Researcher: The target is an archaeal ferrous iron transporter FeoA-like domain-containing protein: MKEKPIPLTQLPTNQRGKIISLDGGQGFKRRLRVMGIKEGQIIKIVTKQPFRGPITIAVFGCQMTLGRGMADKITVEVI

The starting binder is a nanobody, numbered sequentially along its chain: QVQLVESGGGLVQAEGSLRLSCLVSGDLDDDYLAGWYRQAPGKQREFVARITSEDNATYADSVRGRFTISKDNSKKTLYLQMGSLQPEDTAVYYCRLIAEGTYWGQGTQVTVSS

Computed backbone of the complex, before any changes:
């Protein structure tokens, strides 16, 4: 099936996505990769705070919270 | 618990227009991704357009400028307005909803004649 990836901010709550790309500088990418956020990894949206507040994701069973600006730079494929 | 029913398909001449509808029944959360996919004979199902609950729309390159996705929350209906139709747009069109679960409609045939 031919898909079109989306920004992480558009992945609905409780859905899983496969990370396709990280669109940021080297420091941004390195920090995320240390936390397990890298291309090919499966992540799940746990919660989204209202009024474009932070997004909590799960990776490897660990939860972390990202601001929407940061999450917009993470591109995923819905799985 | 969510069901999708497409309608509005049919036979249309090239350069014609058609509007597809997808009625959503059941309870739908405010955080969803809704869209249209299509499958031509002998090809893989492919993305056409999607719209977020906040009305952000995204299109496949092949339909951008010709197709418009929209929704009417009061009628719980997703639309695809198709303009400047070409024979290559001939396919079964499927409604898709991604929320807590992922749902597909049954499909509606669109046939574009020369």
């Amino acid at each position: 099936m031919k898909e079109k990836p989306i920004p992480l901010t558009q992945l609905p709550t409780n859905q899983r996505g496969k990370i396709i790309s990280l669109d940021g500088g080297q420091g941004f990418k390195r920090r995320l990769r240390v936390m397990g956020i890298k291309e090919g990894q499966i992540i799940k949206i746990v919660t989204k705070q209202p009024f474009r507040g932070p997004i909590t994701i799960a990776v490897f069973g660990c939860q972390m919270t990202l601001g929407r600006g940061m999450a917009d730079k993470i591109t995923v494929e819905v799985i | 618990q969510v069901q999708l029913v497409e309608s509005g398909g049919g036979l249309v001449q090239a350069e014609g227009s058609l509007r597809l509808s997808c009625l959503v029944s059941g309870d739908l959360d405010d955080d969803y991704l809704a869209g249209w996919y299509r499958q031509a004979p002998g090809k893989q199902r492919e993305f056409v357009a999607r719209i977020t609950s906040e009305d952000n729309a995204t299109y496949a390159d092949s339909v951008r400028g010709r197709f418009t996705i929209s929704k009417d929350n009061s009628k719980k209906t997703l639309y695809l307005q198709m303009g400047s139709l070409q024979p290559e747009d001939t396919a079964v069109y499927y409604c898709r909803l991604i929320a807590e679960g992922t749902y597909w409609g049954q499909g509606t045939q669109v046939t574009v004649s020369s």

How does it sit?

Modeller: Every structure and outcome here is computed, not measured. The binder's framework and CDR2 lie along the target's N-terminal tail, M1 to I6. CDR1 meets target P12, T13 and K48, while CDR3 reaches E3, P12, N14, Q15 and V78.

Researcher: Binder I98, in CDR3, packs against target P12, Q15 and V78. A colleague expects I98->L to bind more poorly. Do you agree?

Modeller: No, it is predicted to bind far more strongly, and becomes the current lead. Leucine keeps the same partners, and binder G101 gains a backbone hydrogen bond to Q15. Branching farther from the backbone probably lets the loop settle better.

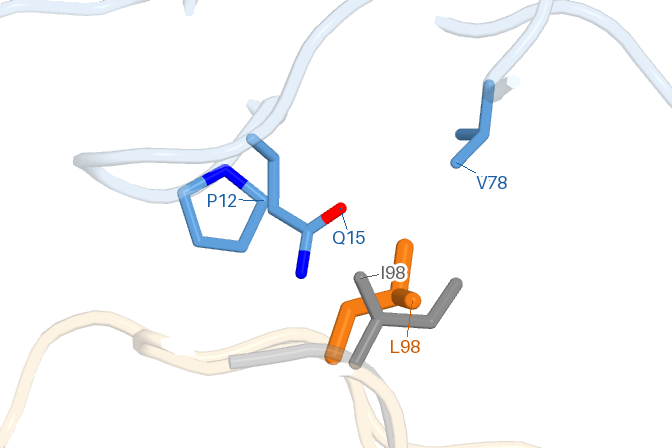
I98->L beside target P12, Q15 and V78, with the old side chain gray, the new one orange and target residues blue. Dashes in these pictures mark polar contacts in a single prediction; the text goes by what most predictions agree on, which may be fewer bonds.

Researcher: N56, in CDR2, has no stable target contact. What is the effect of N56->S?

Modeller: Neutral, as predicted against the current lead, which stays. Serine finds no lasting partner either, so little seems to be at stake.

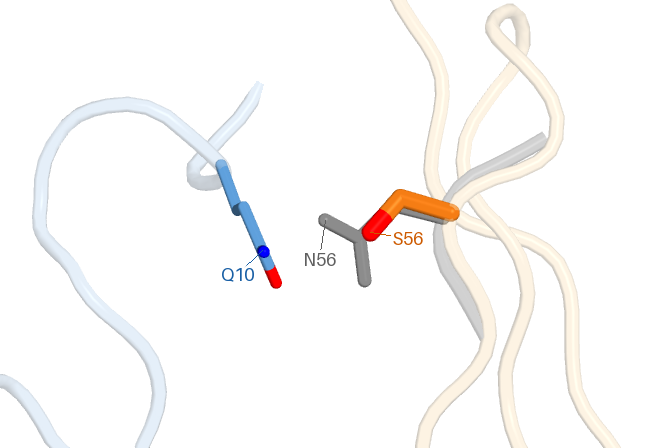
N56->S near target Q10.

Researcher: Is the mutant with D31->Y, R50->I and N56->I predicted to bind better? In CDR1, D31 packs on target P12, hydrogen-bonds to T13 and forms a salt bridge with K48. In CDR2, R50 hydrogen-bonds to the K4 and P5 backbone and lies against I6. N56 is free.

Modeller: No, it is predicted far worse, with no reliable placement on the target. Isoleucine cannot supply arginine's hydrogen bonds and tyrosine lacks aspartate's charge, but I cannot apportion the blame.

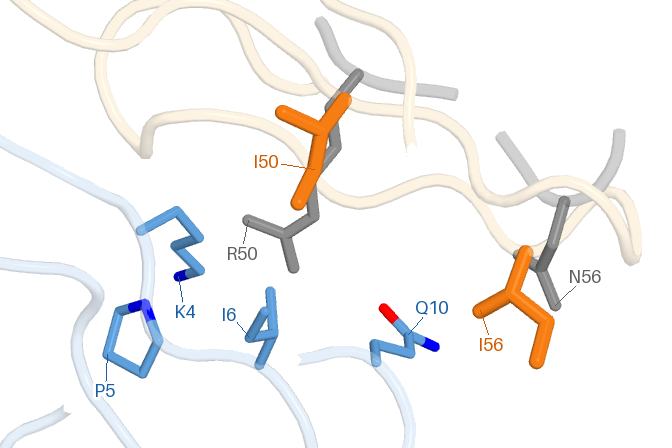
R50->I and N56->I with target K4, P5, I6 and Q10.

Researcher: Can I order D31->K with T102->S without losing binding? D31 pairs with target K48, and T102, in CDR3, hydrogen-bonds to Q15.

Modeller: No, predicted binding drops steeply and the pose is uncertain. Lysine might repel K48, whereas serine at least keeps a hydroxyl, though neither change is isolated.

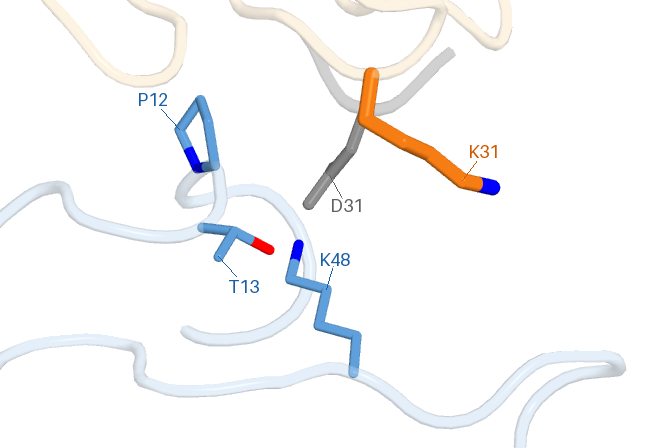
D31->K with target P12, T13 and K48.

Researcher: In CDR3, R96 forms a salt bridge with target E3, and E100 makes a backbone hydrogen bond to N14. Is R96->K with E100->R favourable?

Modeller: No, it is predicted to be very unfavourable. K96 keeps the bridge, but R100 only grazes N14 and Q15. Although binder R50 gains a hydrogen bond to Q10, framework F47 loses its hold on target K2, E3 and K4. The pair may unsettle the tail.

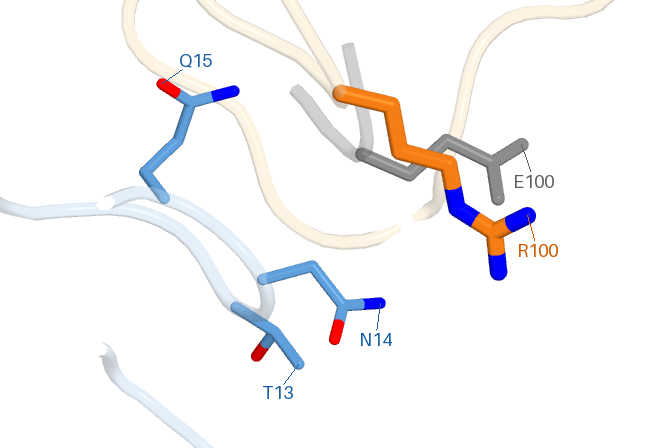
E100->R with target T13, N14 and Q15.

Researcher: Would L33->F, T58->Y and L98->N together bind weaker or stronger? L33, in CDR1, rests on target I6 and P12; T58, in CDR2, on K4; and L98 on P12, Q15 and V78.

Modeller: Much weaker, the prediction says, and it settles on no pose. Asparagine puts a polar group on a largely hydrophobic patch, and the rings may crowd their sites. Any could contribute.

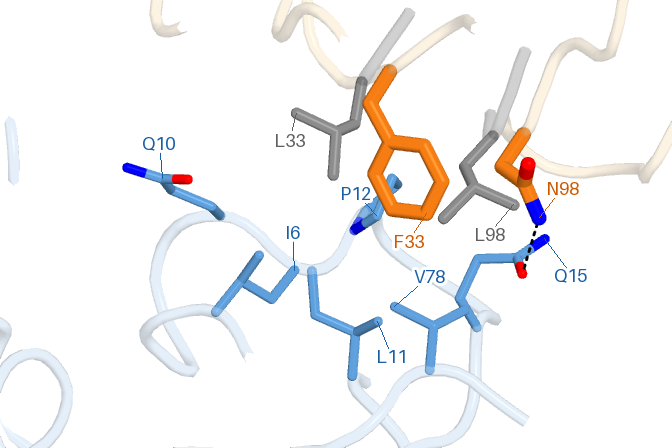
L33->F and L98->N around target I6, P12, Q15 and V78.

Researcher: Is my colleague right that D31->Q, N56->H and Y59->W bind more poorly than the current lead? D31 holds target T13 and K48, N56 is free, and Y59, in CDR2, just brushes K4.

Modeller: Yes, far more poorly in the prediction, with no dependable pose. Glutamine may be too long for aspartate's niche, but the new rings could also matter.

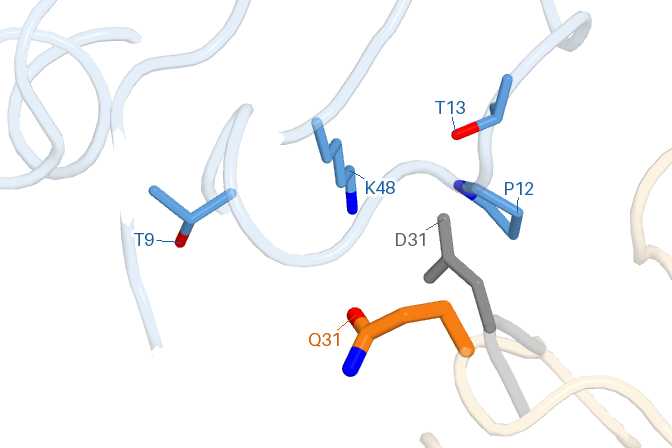
D31->Q with target P12, T13 and K48.

Researcher: What is the effect of R96->L alone, at the salt bridge to target E3?

Modeller: Strongly negative, by prediction, and the binder's position becomes unclear. Leucine cannot pair with E3, which suggests that this bridge helps anchor the tail.

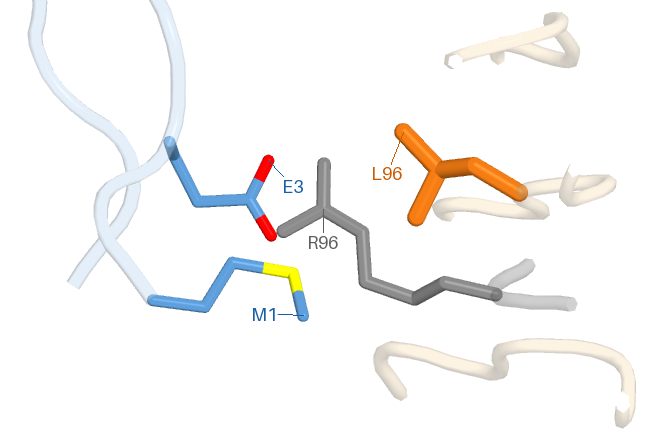
R96->L with target M1 and E3.

Researcher: Is D31->E with L33->Y predicted to be better? D31 meets target P12, T13 and K48, and L33 covers I6 and P12.

Modeller: No, it is predicted far worse, without a trustworthy pose. Glutamate keeps the charge, so its extra length, tyrosine's bulk, or both may be responsible.

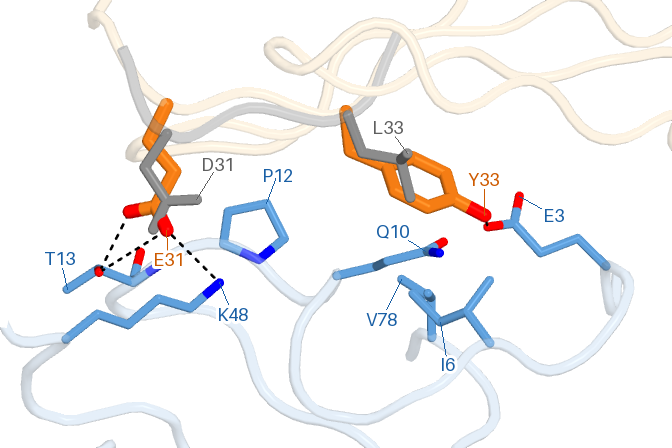
D31->E and L33->Y around target I6, P12, T13 and K48.

Researcher: T52, in CDR2, sits against target Q10. Can I safely order T52->Q?

Modeller: No, binding is expected to fall sharply, and no clear pose emerges. This mutation is alone, so the site probably suits compact threonine better than a long, flexible amide.

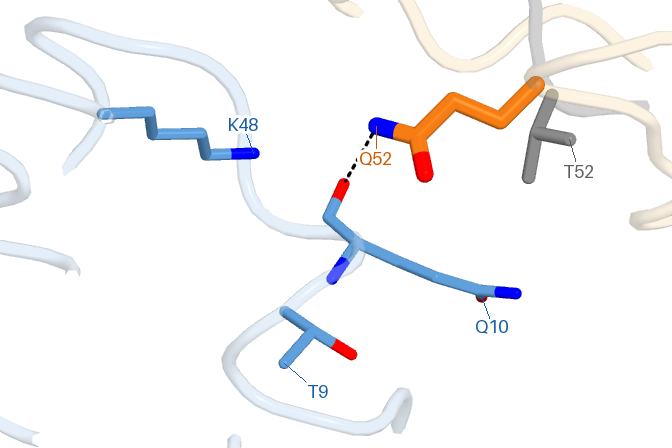
T52->Q with target T9, Q10 and K48.

Researcher: Is D31->W with T102->D favourable? The old residues hydrogen-bond to target T13 and Q15 respectively, and D31 also pairs with K48.

Modeller: No, the prediction is very unfavourable and the placement unreliable. Tryptophan may overfill a small polar site, or aspartate may disturb the bond to Q15.

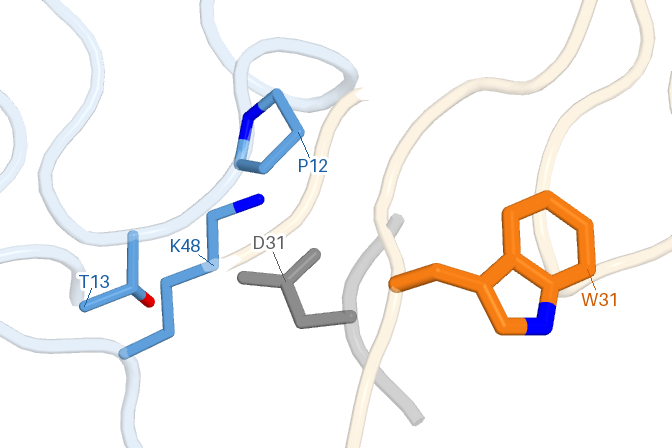
D31->W laid onto the current lead's pose, with target P12, T13 and K48.

Researcher: Weaker or stronger with D31->N, T58->D and E100->L? D31 engages target P12, T13 and K48, T58 lies against K4, and E100 bonds to N14 through the backbone.

Modeller: Stronger, by prediction, so all three carry forward in the current lead. N31 gives up the salt bridge and the bond to T13's backbone, but still packs on P12 and K48 and hydrogen-bonds to T13. D58 forms a salt bridge with K4, binder Y59 gains a backbone hydrogen bond to K4, and L100 keeps the N14 bond. Size may matter more than charge at 31, and the firmer grip on K4 may help, though no mutation earns sole credit.

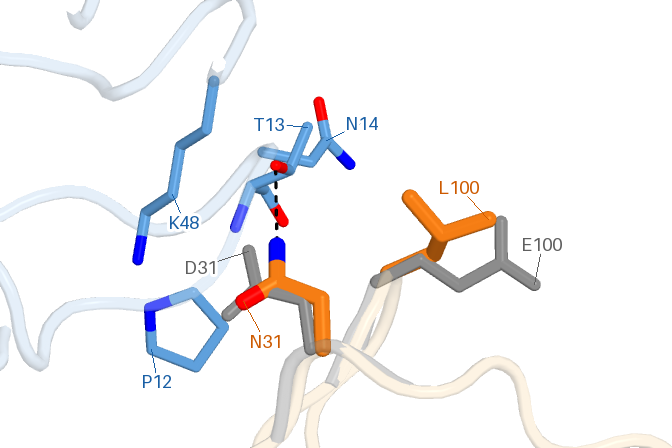
D31->N and E100->L with target P12, T13, N14 and K48.

Researcher: Y32, in CDR1, grazes target P12, while R50 holds the K4 and P5 backbone. My colleague thinks Y32->K with R50->Q binds more poorly. True?

Modeller: Yes, predicted binding is far poorer and the pose unresolved. Glutamine can donate hydrogen bonds but may lack arginine's reach. Losing Y32 could also unsettle its loop.

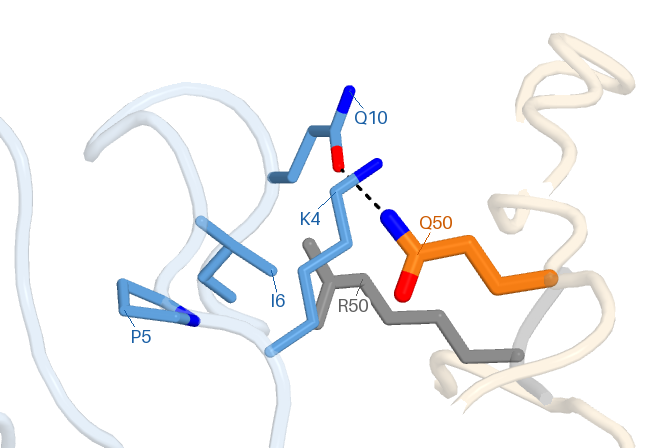
R50->Q with target K4, P5, I6 and Q10.

Researcher: Neither A34, in CDR1, nor A57, in CDR2, has a lasting target contact. What is the effect of A34->I with A57->I?

Modeller: Positive, as modelled, and this mutant becomes the current lead. Neither isoleucine engages the target, though binder N56 now packs against Q10. Direct contacts don't explain the gain; the binder's own packing may improve.

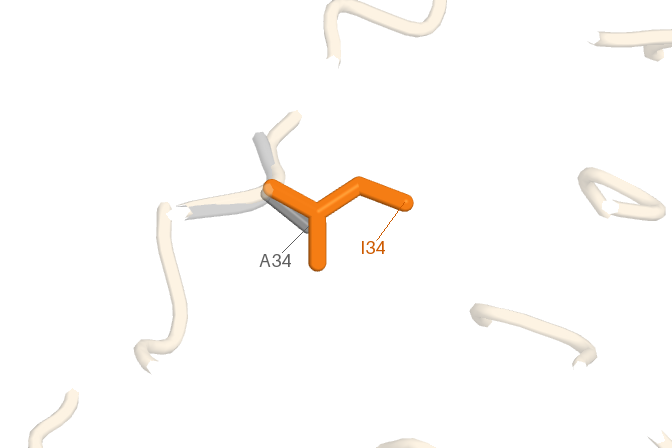
A34->I, with no target residue close enough to draw.

Researcher: Is N56->H with L100->W predicted to be better? N56 now touches target Q10, and L100 has its backbone bond to N14.

Modeller: No, it is predicted worse. H56 packs on P7 and Q10, and W100 keeps the bond while packing on T13 and N14. Binder R50 and E54 also gain contacts, but D58 loses its bridge to K4 and L33 leaves I6. The rings may shift the binder, sacrificing more useful contacts than they add.

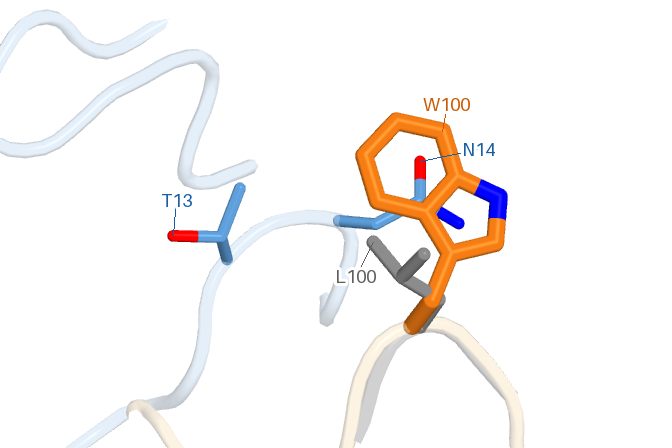
L100->W with target T13 and N14.

Researcher: Can I order L33->G, R50->D and G101->Y without losing binding? L33 covers target I6 and P12, R50 holds the K4 and P5 backbone, and G101, in CDR3, makes a backbone bond to Q15.

Modeller: No, a large loss is predicted, with no credible pose. Glycine removes the hydrophobic side chain, aspartate cannot donate arginine's hydrogen bonds, and tyrosine may strain the loop. Their shares are unknown.

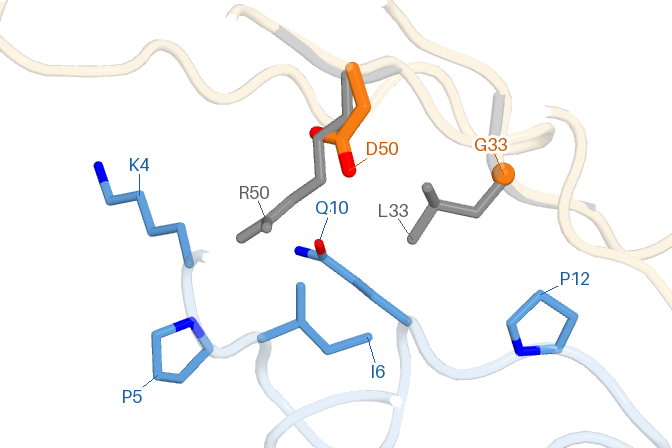
R50->D and L33->G laid onto the current lead's pose, with target K4, P5, I6, Q10 and P12.

Researcher: Which design is best overall, and what does this target want?

Modeller: The best carries D31->N, A34->I, A57->I, T58->D, I98->L and E100->L. It has a confidently modelled interface and is predicted to bind far better than the start: QVQLVESGGGLVQAEGSLRLSCLVSGDLDDNYLIGWYRQAPGKQREFVARITSEDNIDYADSVRGRFTISKDNSKKTLYLQMGSLQPEDTAVYYCRLLALGTYWGQGTQVTVSS

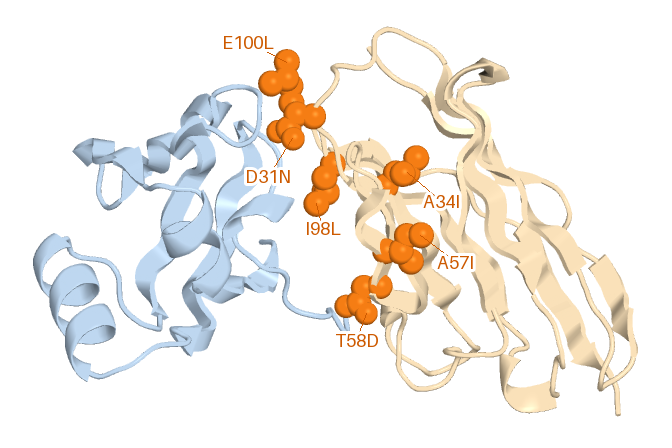
The final complex, with the target pale blue, the binder pale orange and side chains that differ from the start as orange spheres.

Modeller: The predictions favor holding both the target's tail and its P12 patch. Along the tail, binder Y37, R45, F47 and W104 grip M1 to K4, arginine at 96 pairs with E3, arginine at 50 bonds to the backbone, and aspartate at 58 meets K4.

Around target P12, they favor leucine at binder positions 33 and 98 and a short polar residue at 31, with CDR3 hydrogen-bonding to N14 and Q15. Compact threonine at 52 suits target Q10, and the isoleucines at 34 and 57 seem to help indirectly as a pair.

The clearest things to avoid are leucine at 96 and glutamine at 52. The predictions also discourage replacing R50 or L33, lengthening residue 31, and adding rings at 56 and 100, although that evidence comes only from combined mutations.